Side-chain replacements in an antibody against a TusA family sulfurtransferase

The surface this antibody covers is mostly beta strand, edged by loops, with aliphatic side chains lying among charged ones. It belongs to a sulfurtransferase TusA family protein from Acetobacteraceae, and the binder is an Fv, a pair of heavy-chain and light-chain variable domains. All structures and binding effects described here are computed, and none has been measured.

Target sequence: MLKSMSDQPDQQLDIRSETCPMTFVRTRLKLDRMAKGELLEVLYAGEEPARNLPKTATEQGHAVILHEEGRLIIRKG

Starting Fv: VH: QVQLQQSGPRLVRPSQTLSLTCAISGDSVNKYLTVWSWIRQSPSRGLEWLGRTVYLSRWSNDYAVSVKSRITVNPDTSRNQFTLQLNSVTPEDTALYYCARVDLSRRRDYFDYWGQGTLVTVSS VL: QSALTQPASVSGSPGQSITISCTGTSSDVGILDTLTWYQQHPDKAPKVLLYYVDERPSGVSSRFSGSKSGNTASLTISGLQAEDQADYHCSSFLENIRFVFGGGTKLTVL

Residues are numbered sequentially along each chain, not by an antibody convention. Each mutant is made from the incumbent, the best design so far, and is judged against it.

1. What happens when we change heavy-chain Leu104 to Val, in CDR-H3? Result: The mutant ranks far better and becomes the incumbent. Leucine only grazes target Leu39 and Arg75, whereas with valine the backbone at this position hydrogen-bonds to Arg75. Heavy-chain Arg107 also comes near that arginine, bringing like charges together. Valine's side chain cannot form a hydrogen bond, so its contribution is presumably indirect: a shorter, beta-branched residue may let the loop settle with its backbone within reach of the target.

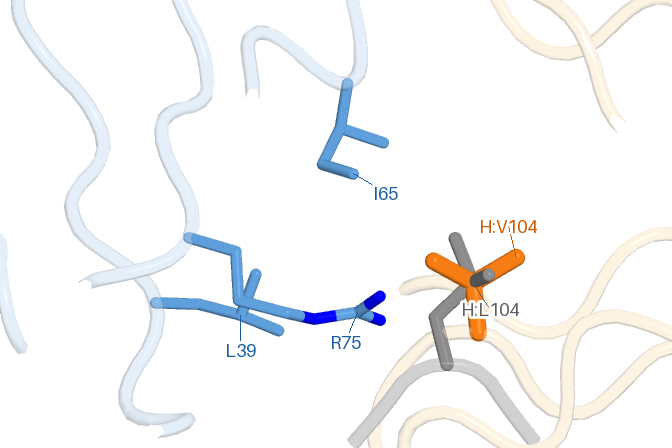
Heavy-chain Leu104 to Val, with the old side chain in gray, the new one in orange, and target Leu39, Ile65 and Arg75 in blue. Here and below, any dashes link polar atoms that lie close in one sampled model; the text counts only contacts that most of the models share.

2. In the same loop, what would you expect from heavy-chain Arg107 to Gln? Result: Predicted binding is weaker, and arginine stays. The arginine rests against target Arg75 although both are positive. Glutamine keeps that contact without the charge and also touches target Gly37. On paper this should relieve a repulsion, so the contacts do not explain the loss.

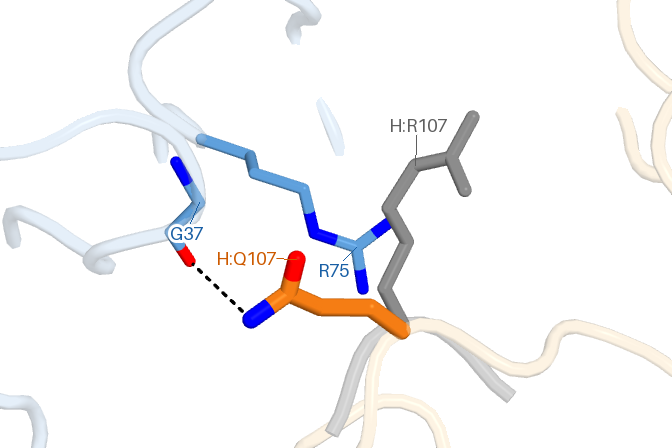
Heavy-chain Arg107 to Gln, beside target Gly37 and Arg75.

3. How does CDR-H2 respond if we change heavy-chain Ser57 to Ile? Result: The predicted effect is strongly negative, and the incumbent stands. Serine forms hydrogen bonds with target Glu41 and Arg71, while isoleucine cannot be placed reliably in the modelled complex. A plausible reading is that a bulky hydrocarbon suits this polar spot poorly, since it takes up more room and offers the charged groups no hydroxyl.

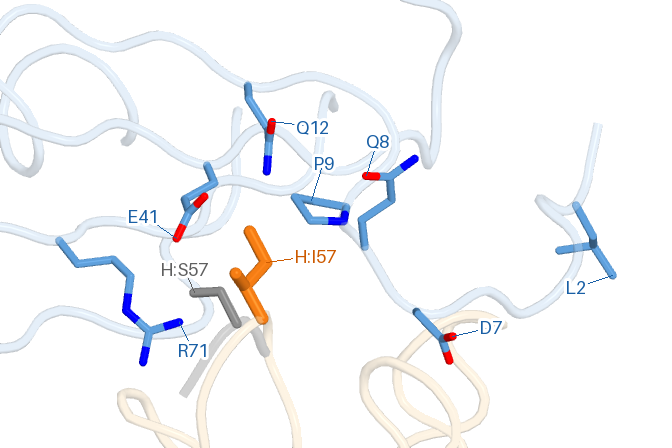
Heavy-chain Ser57 to Ile, among target residues including Gln12, Glu41 and Arg71.

4. What about its neighbour, heavy-chain Leu56 to Ser? Result: This mutant outperforms the incumbent in silico and takes its place. Leucine lies against target Leu66, Arg71 and Ile73, with its backbone hydrogen-bonded to Arg71. Serine gives up the packing, keeps the backbone bond and engages Arg71 through its hydroxyl too. Meanwhile heavy-chain Leu33 comes into contact with target Ile73. The added polar contact seems to be worth more than the lost bulk, perhaps because another residue covers part of the nonpolar patch.

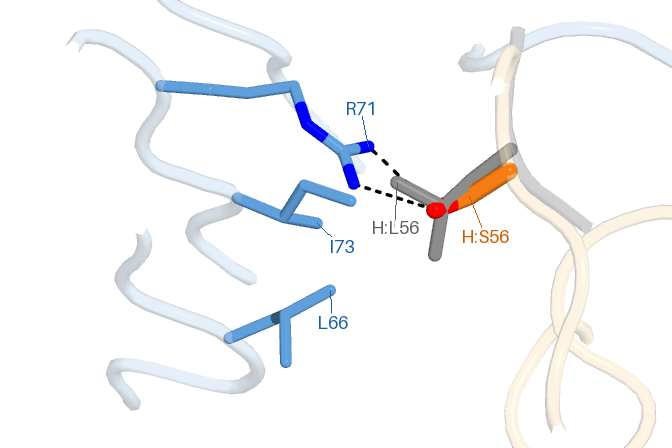
Heavy-chain Leu56 to Ser, with target Leu66, Arg71 and Ile73.

5. Back in CDR-H3, what follows from heavy-chain Asp109 to Tyr? Result: The mutant ranks far worse, so aspartate is kept. Its salt bridge with target Arg75 gives way to a hydrogen bond from tyrosine, and light-chain Tyr52 loses its own hydrogen bond to that arginine. The likely cost is both the missing negative charge and the disturbance a large ring causes among the arginine's other partners.

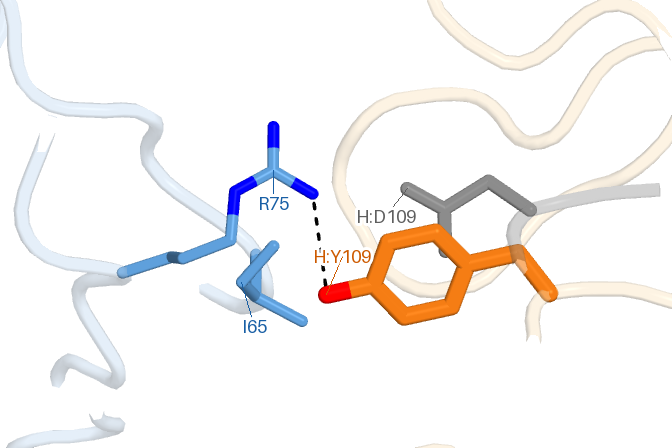
Heavy-chain Asp109 to Tyr, near target Ile65 and Arg75.

6. In CDR-L3, what does light-chain Ile97 to Leu do? Result: Predicted binding is much weaker, and the replacement is dropped. Isoleucine sits against target Ile65 and Leu66, and its backbone hydrogen-bonds to the backbone of Ile65. Leucine retains only the packing against Ile65. These side chains are isomers, which points to shape as the cause. Branching at the beta carbon favors an extended backbone and may help this stretch pair with the target strand.

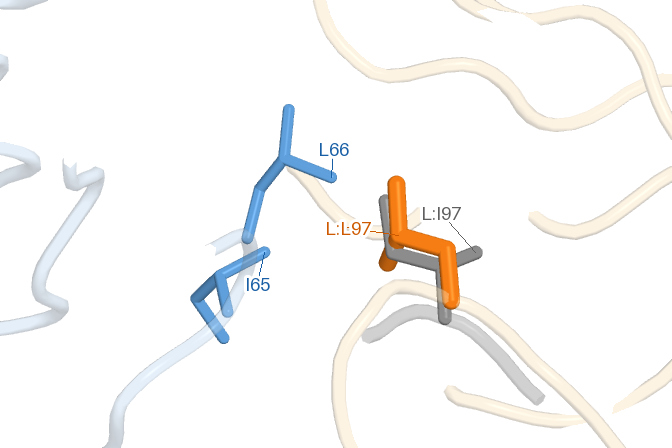
Light-chain Ile97 to Leu, alongside target Ile65 and Leu66.

7. Suppose we change heavy-chain Arg107 to Gly: where does that leave CDR-H3? Result: The mutant ranks about level with the incumbent, which is retained. Glycine makes only glancing contact with target Arg75, so the arginine's packing and its like-charge proximity disappear together. Those changes might offset each other, though that leaves the poorer showing of glutamine unexplained. The long side chain appears dispensable, even if not every substitute is tolerated.

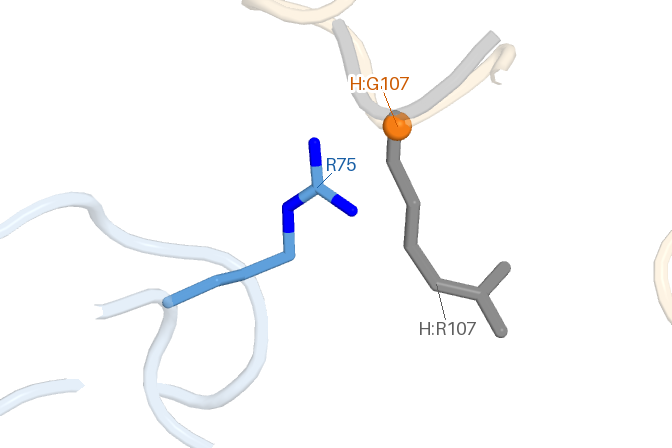
Heavy-chain Arg107 to Gly, next to target Arg75.

8. Turning to CDR-H1, how does heavy-chain Tyr32 to Lys fare? Result: The predicted effect is roughly neutral, and tyrosine remains. Its ring lies along target loop residues Asp7, Gln8 and Pro9, whereas lysine merely brushes target Glu41. Elsewhere, heavy-chain Ser56 gains a hydrogen bond to target Glu41, the backbone of heavy-chain Arg58 bonds to target Arg71, and heavy-chain Leu33 loses touch with target Ile73. The gains and losses may simply balance.

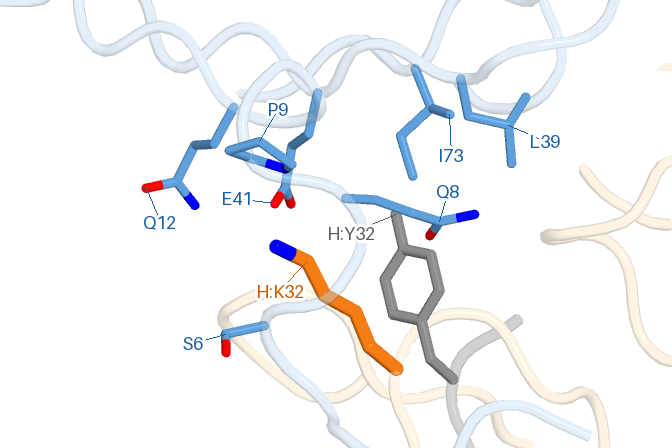
Heavy-chain Tyr32 to Lys, among target residues including Gln8, Pro9, Glu41 and Ile73.

9. What do you predict for heavy-chain Ser60 to Phe, in CDR-H2? Result: The mutant underperforms in silico by a wide margin and is set aside. Serine hydrogen-bonds to target Glu68, and no dependable placement emerges for phenylalanine. We can only infer that a large, rigid ring with no hydrogen-bond donor is a poor neighbour for that carboxylate.

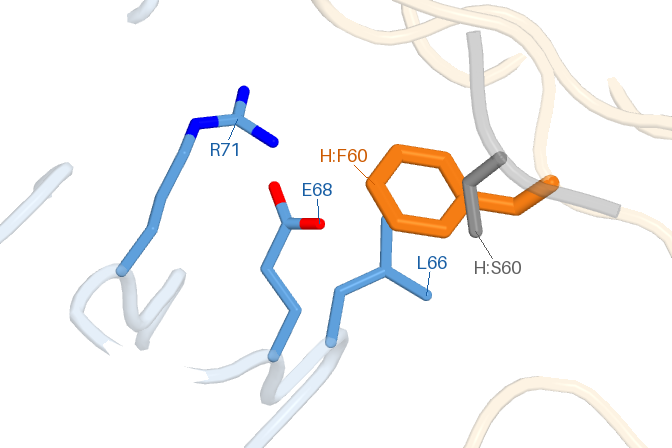
Heavy-chain Ser60 to Phe, with target Leu66, Glu68 and Arg71.

10. What comes of reversing a charge in CDR-H1, with heavy-chain Lys31 to Glu? Result: Predicted binding is essentially unchanged, and the incumbent keeps its lysine. That lysine has no consistent contact with the target, while glutamate comes near the similarly charged target Asp7. Any repulsion seems to cost little, possibly because water screens it at the rim of the interface.

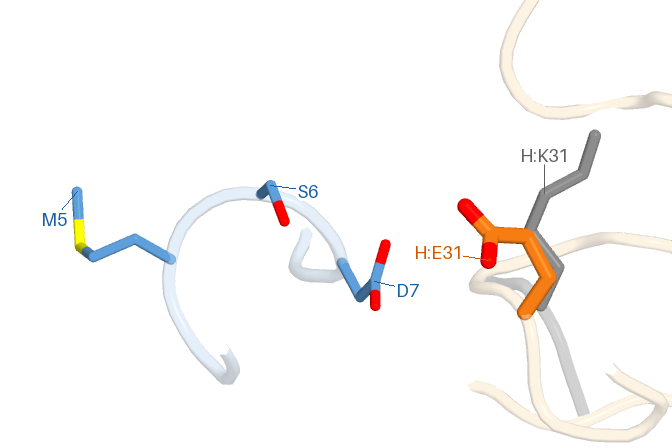
Heavy-chain Lys31 to Glu, near target Met5, Ser6 and Asp7.

11. And if we put an acid into CDR-H2, with heavy-chain Ser56 to Asp? Result: The ranking is far worse, and serine stays. Serine engages target Arg71 through both backbone and side chain, but the position of aspartate is too uncertain to assign contacts. An arginine nearby evidently does not guarantee a useful salt bridge. A carboxylate may be costly to strip of water beside target Leu66 and Ile73, or may be repelled by the target's nearby glutamates.

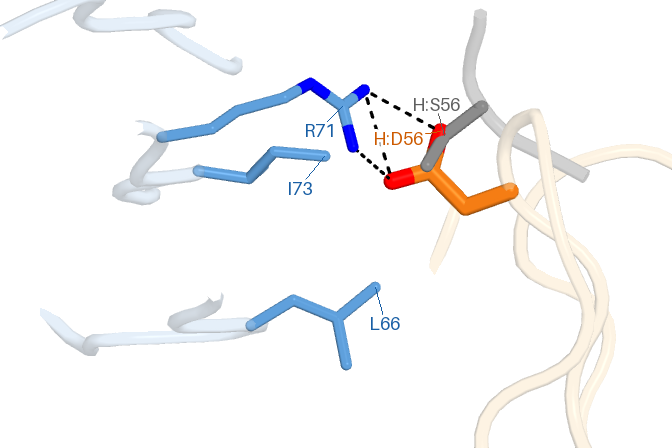
Heavy-chain Ser56 to Asp, beside target Leu66, Arg71 and Ile73.

12. Over in CDR-L2, what is the effect of light-chain Tyr52 to Lys? Result: The predicted effect is large and negative, leaving the incumbent in place. Tyrosine hydrogen-bonds to target Arg75, while lysine finds no lasting partner on the target. Heavy-chain Arg107 picks up contact with target Gly37, but heavy-chain Ser56 loses its backbone bond to target Arg71. Lysine's charged amine cannot accept a hydrogen bond from arginine as a hydroxyl can, and it is probably repelled as well.

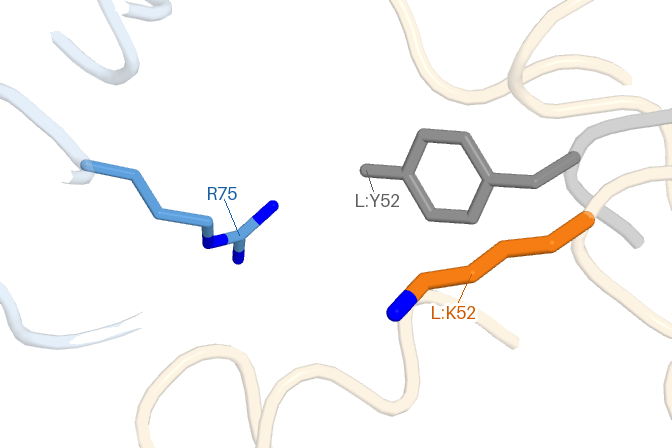
Light-chain Tyr52 to Lys, with target Arg75.

13. Where would you rank heavy-chain Ser60 to Asn, in CDR-H2? Result: Predicted binding is stronger, and this mutant becomes the incumbent. Asparagine preserves the hydrogen bond to target Glu68 and also reaches target Leu66, although heavy-chain Ser57 loses its bond to target Glu41. Taken with the phenylalanine mutant, this suggests that the position benefits from a little more reach, provided the side chain stays compact and can donate a hydrogen bond.

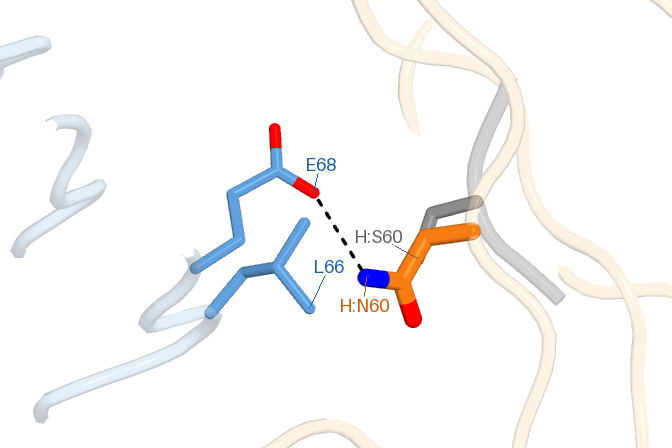
Heavy-chain Ser60 to Asn, next to target Leu66 and Glu68.

14. With that asparagine in the loop, what does heavy-chain Ser56 to Leu do? Result: The mutant underperforms in silico, so serine is carried forward. Leucine keeps the backbone bond to target Arg71 and touches target Leu66, as light-chain Ile97 now does too, but the hydroxyl's bond to Arg71 is gone. Serine thus ranks above leucine in both backgrounds, which supports the inference that this polar contact matters more than extra nonpolar surface.

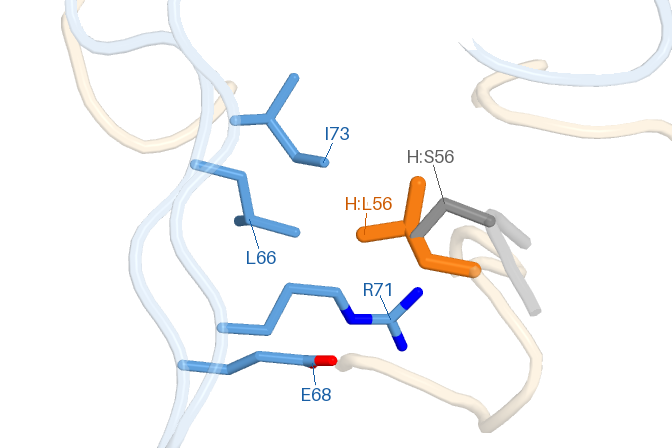
Heavy-chain Ser56 to Leu, with target Leu66, Glu68, Arg71 and Ile73.

15. What happens nearby with heavy-chain Arg58 to Asn? Result: The mutant ranks about the same, and the incumbent holds. Arginine lies against target Glu68 and forms a salt bridge with it, but also sits near the positive target Arg71. Asparagine hydrogen-bonds to both. A neutral amide, able to donate and accept, appears to serve as well as a charge that attracts one neighbour and repels the other.

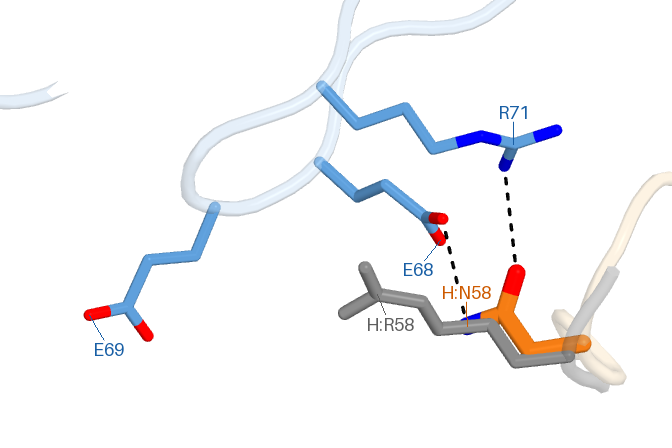
Heavy-chain Arg58 to Asn, beside target Glu68, Glu69 and Arg71.

The best design overall is mutant 13, which carries heavy-chain Leu104 to Val, Leu56 to Ser and Ser60 to Asn, with the light chain unchanged. It ranks far better than the starting Fv, and its interface is predicted with confidence.

Final Fv: VH: QVQLQQSGPRLVRPSQTLSLTCAISGDSVNKYLTVWSWIRQSPSRGLEWLGRTVYSSRWNNDYAVSVKSRITVNPDTSRNQFTLQLNSVTPEDTALYYCARVDVSRRRDYFDYWGQGTLVTVSS VL: QSALTQPASVSGSPGQSITISCTGTSSDVGILDTLTWYQQHPDKAPKVLLYYVDERPSGVSSRFSGSKSGNTASLTISGLQAEDQADYHCSSFLENIRFVFGGGTKLTVL

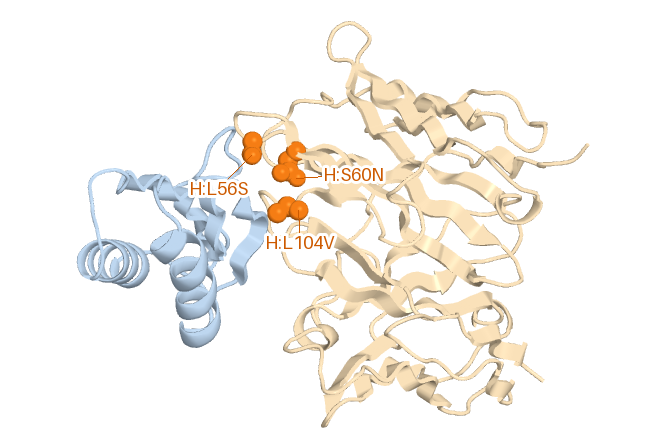
The whole final complex, with the target in pale blue, the binder in pale orange and the side chains that differ from the start as orange spheres.

So what does this target want from a binder? Around target Arg75, the predictions favor a negative charge and hydrogen-bond acceptors: aspartate at heavy-chain 109, tyrosine at light-chain 52, and the backbone of heavy-chain 104, where valine does much better than leucine. Along the strand bearing target Ile65, they favor backbone pairing through light-chain Asn96 and Ile97, with beta-branched isoleucine strongly preferred to leucine.

Facing target Glu68 and Arg71, the predictions favor small, neutral, polar side chains, namely serine at heavy-chain 56 and 57 and asparagine at heavy-chain 60. There is more latitude at heavy-chain 31, 32 and 58, each of which tolerates the replacement tried, while heavy-chain 107 accepts glycine but fares worse with glutamine.

The predictions argue against bulky nonpolar residues at heavy-chain 56, 57 and 60, an acid at heavy-chain 56, a positive charge at light-chain 52, and trading the acid at heavy-chain 109 for an aromatic ring. Across this surface, they favor well-placed polar partners and backbone hydrogen bonds over added hydrophobic bulk.